Biochemist: The target is acylphosphatase: MKEARSESVGDQPVRVTVFVRGQVQGVGFRWWTRARALELGLAGHARNTDDGRVEVVAQGSRLAVARLVSLLGEQPSTTRRPGHVSGLSTPLEGSLRDDLSGFLER

The starting binder is a nanobody, numbered sequentially along its chain: QVQLVETGGGLVQAGGSLRLSCAASGRILGIFDTAWFRQAPGTEREFVALITSSGRTQYADSVKGRFVISRDNDKNMAYLQMNSLKSEDTAIYYCGAALSLRGGPTRGPGAYAYWGQGTQVTVSS

In silico complex, binder last:
């Protein structure tokens, strides 16, 4: 991590959890989420929850995480997001994980 | 993707007032911090004011007491009320959005993932 009076804050790694509500299970949403996350260089997962939501955990640069969250929540979707998103939970920051690589569907 | 569009710039006499608006696509204001920056020719983009997703505000010292940032989440709008304008306030004004995180709001432009195209404010004597 570097503080050279530049955009170093945007490069700082963060780990964020958000829950996605809507018609998001069984429609290809986790696959789509993984594709977008990998394009952004993010590690983490998208997981179906028992209550019908999708839990999205993303770790990577602050800017990349912000872009994924925006793609999850935008209406209408600019990336042909499958299903229908009715809302997002407030994103929650968590502790960074050293042992992550890739982005999984669960 | 999020789009931000600034409106409300123009020519105004010193001592006058102007209100800038920032329209956001989608419902991002509840999860993003919104900020105004400005840039005069030959300078770097300078922080002006921010409002966090929870509604807290911060201002650059040069504008404190003269400018007021606010937002209307129902309309997906943020505003910058600029009073007692000076020639030194002449600049292109940009609104930006950054994900609201625990480390607190940032005045550095590098944390802002989205920017508008800017609106010109010119203060004449």
């Amino acid at each position: 991590m570097k503080e050279a009076r530049s955009e170093s804050v945007g490069d700082q790694p963060v780990r964020v959890t958000v829950f996605v509500r809507g018609q998001v299970q069984g429609v290809g949403f986790r696959w789509w989420t993984r594709a977008r996350a990998l394009e952004l260089g993010l590690a983490g997962h998208a997981r179906n929850t028992d209550d019908g939501r999708v839990e999205v955990v993303a770790q990577g640069s602050r800017l990349a995480v912000a872009r994924l969250v925006s793609l999850l929540g935008e209406q209408p979707s600019t990336t042909r997001r499958p299903g229908h998103v009715s809302g997002l939970s407030t994103p929650l920051e968590g502790s960074l994980r050293d042992d992550l690589s890739g982005f999984l569907e669960r | 993707q999020v789009q931000l569009v600034e409106t409300g710039g123009g020519l105004v006499q010193a001592g006058g007032s102007l209100r800038l608006s920032c329209a956001a696509s989608g419902r991002i204001l509840g999860i993003f911090d919104t900020a105004w920056f400005r840039q005069a020719p030959g300078t770097e983009r300078e922080f002006v004011a921010l409002i966090t997703s929870s509604g807290r505000t911060q201002y650059a010292d040069s504008v404190k007491g003269r400018f007021v940032i606010s937002r209307d989440n129902d309309k997906n709008m943020a505003y910058l009320q600029m009073n007692s304008l000076k020639s030194e306030d002449t600049a292109i004004y940009y609104c930006g959005a950054a994900l609201s995180l625990r480390g607190g709001p940032t005045r550095g432009p590098g944390a802002y993932a989205y920017w508008g195209q800017g609106t010109q404010v010119t203060v004449s004597s």

Structural biologist: All the structures and outcomes here come from computation, with nothing measured by experiment.

Biochemist: What happens with G103→H, A111→T and Y114→D in the binder's CDR3 loop?

Structural biologist: That design scores below the starting sequence. Y114 lies against target R67 and S70 and hydrogen-bonds to the serine, and aspartate trades all that for a salt bridge to R67. T111 reaches target R62 as well as V9, while H103 only grazes target E93. Losing the aromatic ring may outweigh the gains.

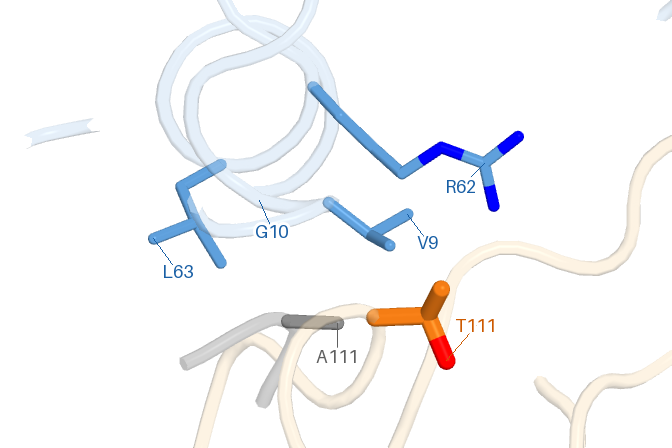
A111→T is shown with the old side chain gray, the new one orange, and target V9, G10, R62 and L63 blue. The close-ups each come from a single predicted structure, whose polar contacts are dashed; the text goes by what most predictions agree on, which may be fewer bonds.

Biochemist: And L101→Y with G110→R, also in CDR3?

Structural biologist: The pair is predicted to diminish binding greatly. L101 normally fits against target V14 and R62, and G110 skims target E7, G10 and L63. Larger side chains might crowd these spots, but the variant cannot be placed reliably enough to tell.

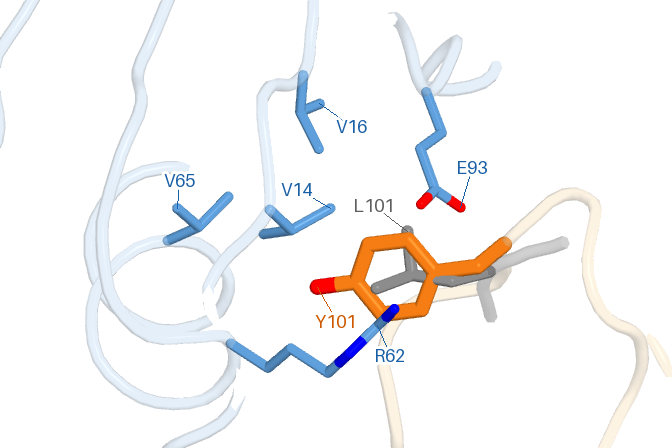
L101→Y is shown among target V14, V16, R62, V65 and E93.

Biochemist: What about R102→T and A113→F in the same loop?

Structural biologist: The modelled interaction gets much weaker, and no dependable arrangement emerges. Threonine is probably too short to copy arginine's hydrogen bond to the backbone of target E93. Phenylalanine may also be too bulky where alanine brushes the target helix at L63, A66 and R67.

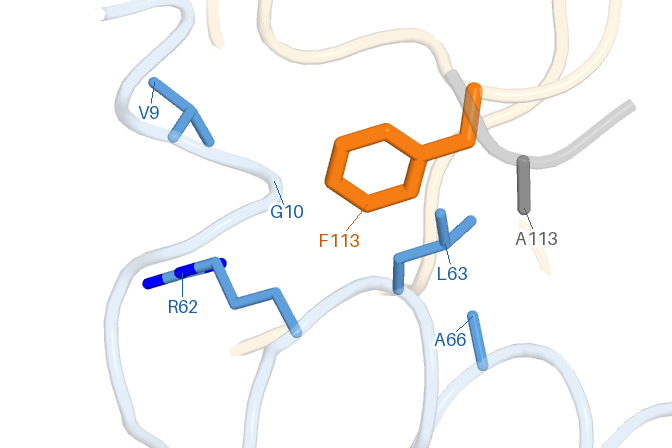
A113→F appears beside target R62, L63 and A66.

Biochemist: How do L99→V, G110→D and A111→I fare in CDR3?

Structural biologist: Together they are expected to hurt. L99 covers target A66, V69 and P91, whereas the shorter valine meets V69 and S70. Binder I31 loses P91 too. D110 now rests on target L63, and I111 moves from target V9 to R62 and A66, apparently without making up for the lost hydrophobic contact.

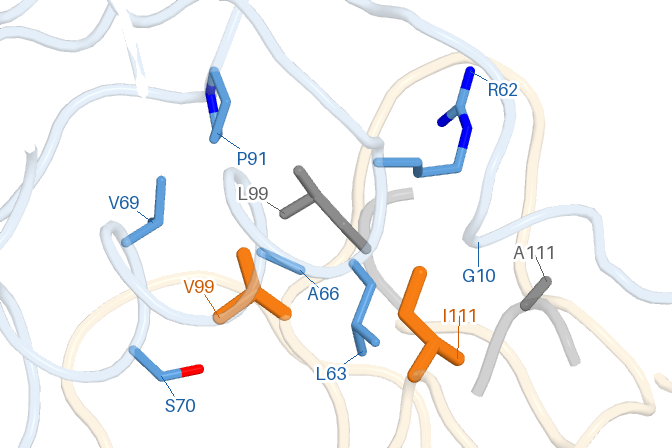
L99→V and A111→I are shown with target R62, A66, V69, S70 and P91.

Biochemist: Suppose L99→V comes with F32→Y in CDR1 and T106→S in CDR3?

Structural biologist: That is computed to be highly unfavorable. In the starting design, F32 sits on target A66 and S70, sharing A66 with L99. Altering both may unsettle their hold on the helix, though the new contacts are too uncertain to read.

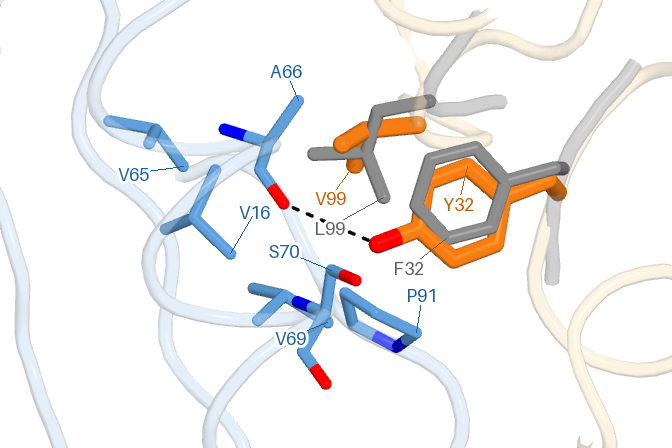
L99→V and F32→Y appear near target A66, V69, S70 and P91.

Biochemist: What do G108→E and G110→D do in CDR3?

Structural biologist: They are predicted to boost binding, so this becomes the parent sequence for further edits. Neither glycine offers much contact. Now E108 leans on target V9, while D110 nestles against target S8 and hydrogen-bonds to it and to the V9 backbone. Carboxylates are good hydrogen-bond acceptors, which may suit this stretch. G110→D also appears in a poorer design, so its context seems to matter.

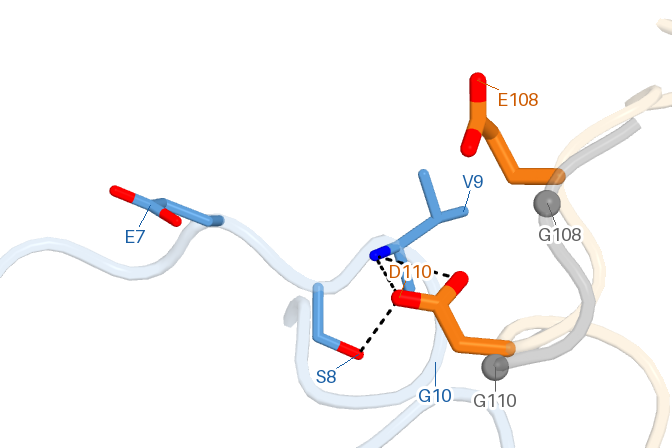
G110→D and G108→E are shown with target E7, S8, V9 and G10.

Biochemist: And I31→F alone, in CDR1?

Structural biologist: It scores above the parent sequence and is kept. Isoleucine contacts target P91, but phenylalanine spreads across L88, T90 and P91, probably because a broad ring covers more of that surface. Elsewhere, binder Q1 picks up target L71, and L99 adds target V65. Here a single edit earns the credit.

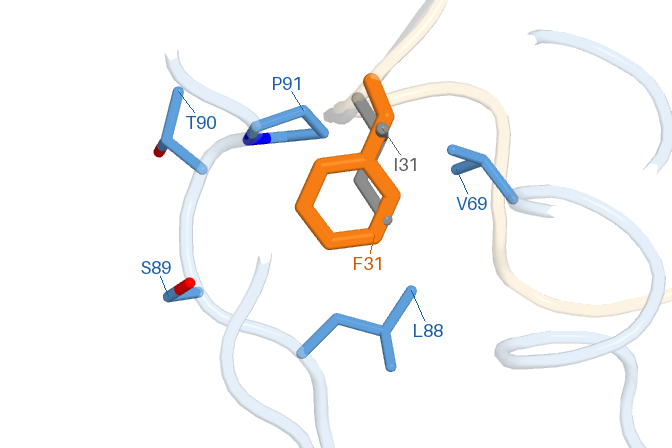
I31→F is shown beside target L88, S89, T90 and P91.

Biochemist: What follows from F32→P with L101→M?

Structural biologist: They are expected to hurt badly. In the parent sequence, F32 touches target A66, and L101 lies against target R62 and E93. The variant has no trustworthy placement. Proline could distort CDR1, or flexible methionine could fit less snugly than leucine, but the two effects cannot be separated.

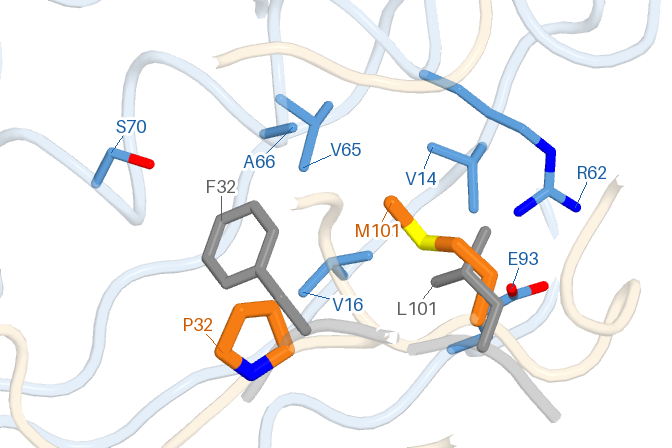
L101→M and F32→P appear with target R62, A66, S70 and E93.

Biochemist: How about L99→V with T106→V?

Structural biologist: This design scores far below the parent sequence. V99 keeps target A66 and V69 but exchanges V65 for P91, and position 106 loses its faint touch on target R62. Binder Q1 and F32 also lose packing, and the A113 backbone loses a hydrogen bond to target R67. A shorter side chain at 99 may shift how the binder sits along the helix.

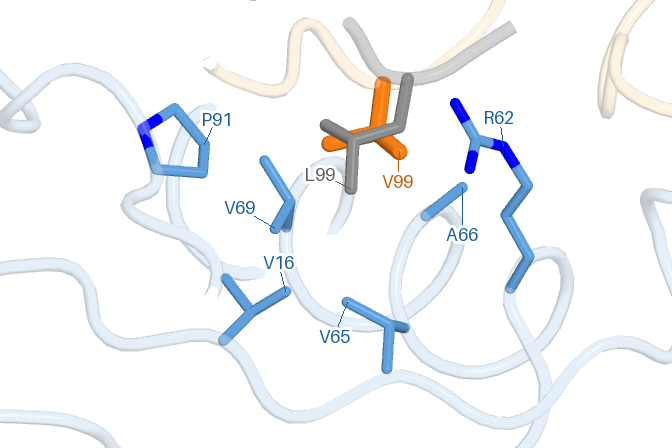
L99→V is shown among target V65, A66, V69 and P91.

Biochemist: What about S53→P in CDR2 and G103→S in CDR3?

Structural biologist: The modelled interaction gets stronger, and both edits carry forward. Where glycine hardly reaches target E93, S103 hydrogen-bonds to it through both backbone and side chain. A hydroxyl is a natural partner for a carboxylate. Position 53 makes no lasting contact either way, although proline could contribute by stiffening its loop.

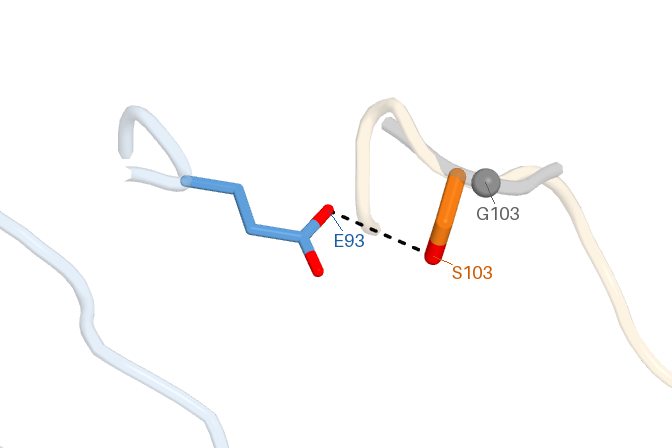
G103→S is shown next to target E93.

Biochemist: And R102→D together with Y114→D?

Structural biologist: The combination is computed to be unfavorable. R102 rests on target L92 and bonds through its backbone to target E93. Aspartate instead puts a negative charge near that glutamate, a likely repulsion, and binder S103 loses its backbone bond there. D114 gives up tyrosine's packing and hydrogen bond with target S70 and scarcely reaches R67.

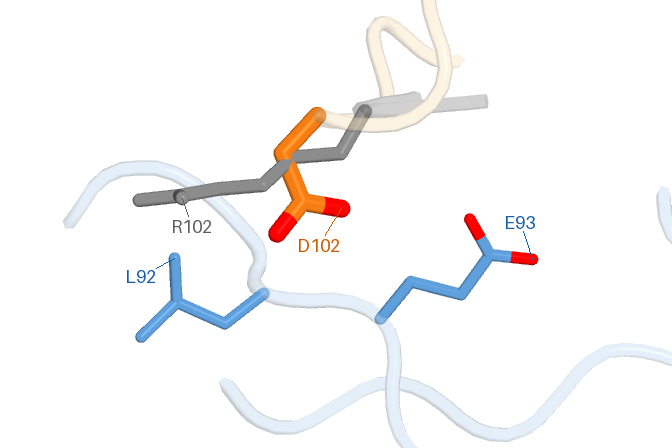
R102→D appears with target L92 and E93.

Biochemist: What comes of L99→F and D110→N?

Structural biologist: They are predicted to diminish binding. Phenylalanine keeps leucine's partners and adds target V16, P91 and a backbone bond to R62. However, N110 lacks aspartate's hydrogen bond to target S8, and binder S103 loses its side-chain bond to target E93. The extra packing seemingly fails to repay those polar losses.

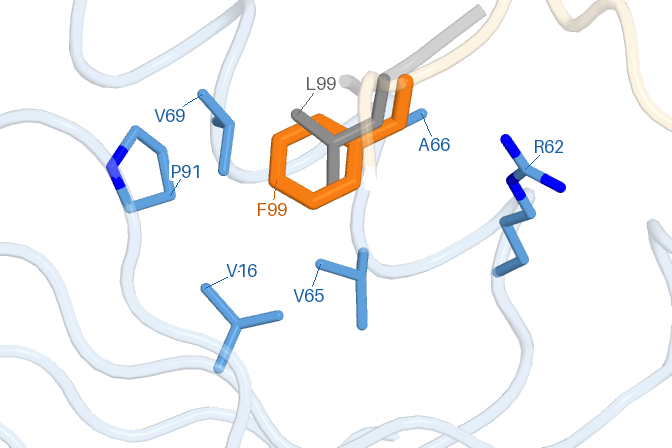
L99→F is shown among target V16, R62, V65, A66, V69 and P91.

Biochemist: How does S103→D with D110→R compare?

Structural biologist: It scores below the parent sequence. D103 forms a salt bridge with target R62, but replaces serine's hydrogen bonds to target E93 with a nearby like charge. Binder L101 also slips off E93. R110 still touches target S8, without the hydrogen bond. Both sites plausibly prefer their earlier polar partners.

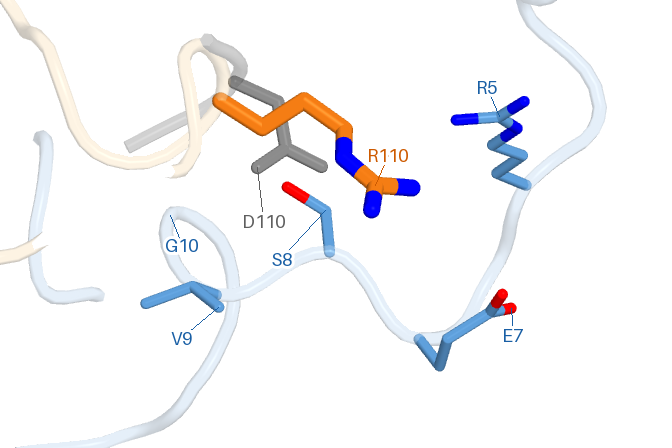
D110→R appears beside target R5, E7, S8, V9 and G10.

Biochemist: What about G30→K and T34→V in CDR1, with Q58→E in CDR2?

Structural biologist: These are expected to help, and all three join the parent sequence. None has a steady target contact before or after, so direct contacts do not explain the result. Binder R27 gains target Q75 and I28 gains target G73, while F32 leaves target A66, suggesting that CDR1 settles differently.

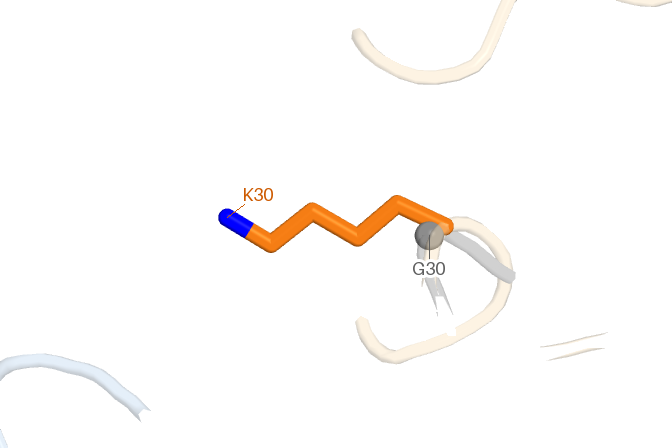
G30→K is shown with no target residue close enough to draw.

Biochemist: And G26→S in CDR1 with L99→N?

Structural biologist: The modelled interaction becomes far weaker, leaving the binder's position uncertain. In the parent sequence, G26 pairs backbone to backbone with target Q75, perhaps in a geometry easiest for glycine. L99 covers target V65, A66 and V69, a nonpolar patch that offers asparagine's amide little. Either edit could be responsible.

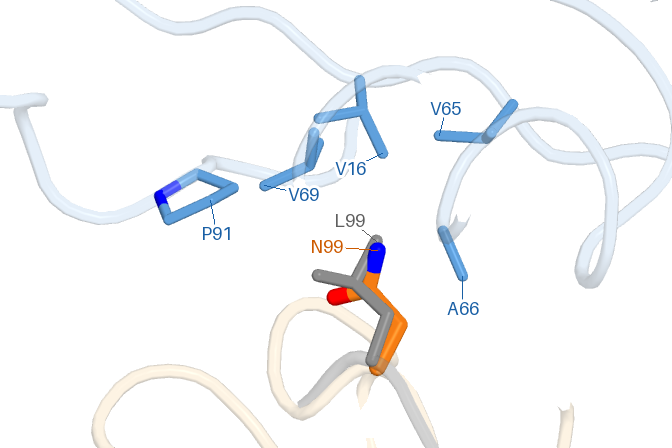
L99→N is overlaid on the parent's pose, with target V16, V65, A66, V69 and P91.

Biochemist: What happens with I28→K in CDR1, plus L101→W and D110→I?

Structural biologist: That set is computed to be strongly unfavorable, and the binder sits differently. K28 loses isoleucine's contacts with target G73 and E74. W101 moves from target R62 and E93 to V16, V65, A66 and V69. I110 abandons target S8, V9 and G10 for L63, R67 and S70. Added bulk and the missing carboxylate may both encourage the rearrangement.

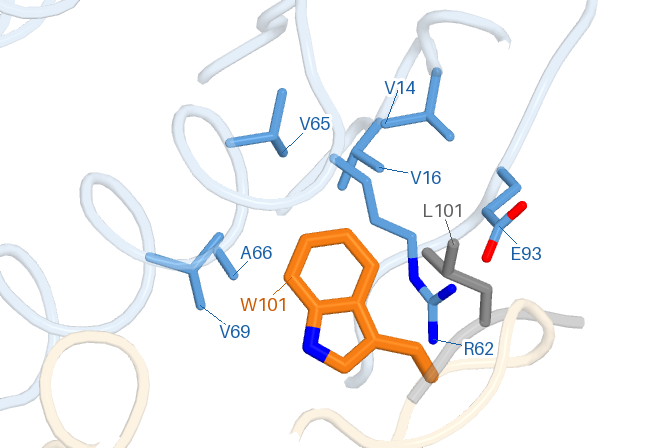
L101→W appears with target V16, R62, V65, A66, V69 and E93.

Biochemist: How does R102→K do on its own?

Structural biologist: Predicted binding is essentially unchanged, so the parent sequence stays. Lysine keeps the positive charge and the hydrogen bond to target E93. That bond comes from the binder's backbone, which probably explains the tolerance.

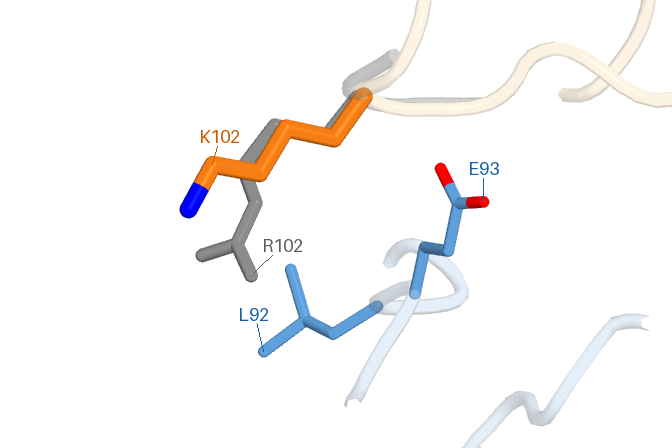
R102→K is shown beside target L92 and E93.

Biochemist: And L99→I with Y112→F in CDR3?

Structural biologist: The design scores about level with the parent sequence and is not adopted. Isoleucine loses target V65 but holds A66 and V69, perhaps because it matches leucine in size and hydrophobicity. Either ring at 112 only brushes target L63, so the hydroxyl appears to add little.

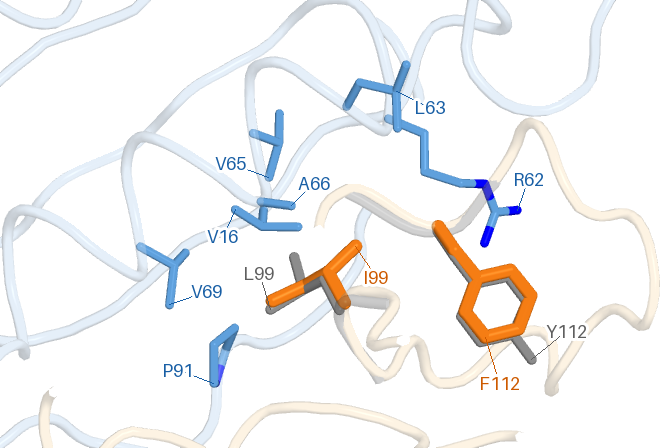
L99→I and Y112→F appear with target L63, V65, A66 and V69.

Biochemist: Which design is best overall?

Structural biologist: The one carrying G30→K, I31→F, T34→V, S53→P, Q58→E, G103→S, G108→E and G110→D. It scores far above the start, and its interface is predicted with confidence.

Its sequence is: QVQLVETGGGLVQAGGSLRLSCAASGRILKFFDVAWFRQAPGTEREFVALITPSGRTEYADSVKGRFVISRDNDKNMAYLQMNSLKSEDTAIYYCGAALSLRSGPTREPDAYAYWGQGTQVTVSS

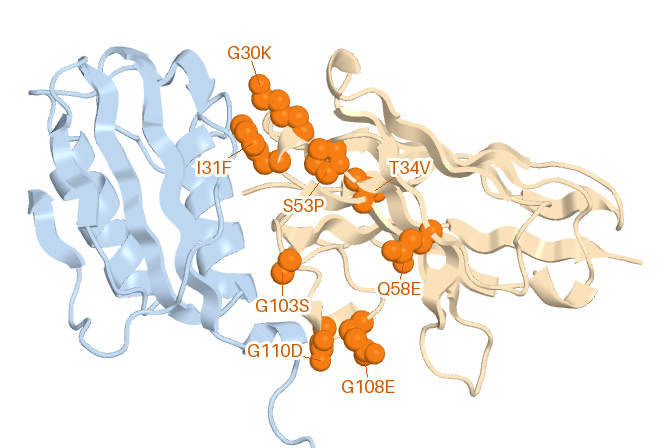
The whole final complex has the target in pale blue and the binder in pale orange, with side chains that differ from the start as orange spheres.

Biochemist: So what does this target want from a binder?

Structural biologist: The predictions favor a hydrophobic center surrounded by well-placed hydrogen bonds. Binder position 99 suits leucine, or apparently isoleucine, against the target helix around V65, A66 and V69. Phenylalanine at 31 covers target L88 and P91 and is the only gain traced to a single edit. Leucine at 101 fits beside target R62 and E93.

Around that center, they favor serine at 103 and arginine or lysine at 102 facing target E93, and tyrosine at 114 on target S70. Aspartate at 110, accompanied by E108 and A111, engages the target stretch from S8 to G10. Binder G26, R27 and I28 line the target from G73 to Q75.

They argue against aspartate at 102 or 103 near target E93, and against aspartate replacing the ring at 114. Designs with valine, phenylalanine or asparagine at 99, or with replacements for binder F32, L101 or D110, also fare worse. Because those edits all come in combinations, each warning is an inference. Throughout, a new salt bridge or extra packing is no guarantee of better predicted binding when established hydrogen bonds are lost.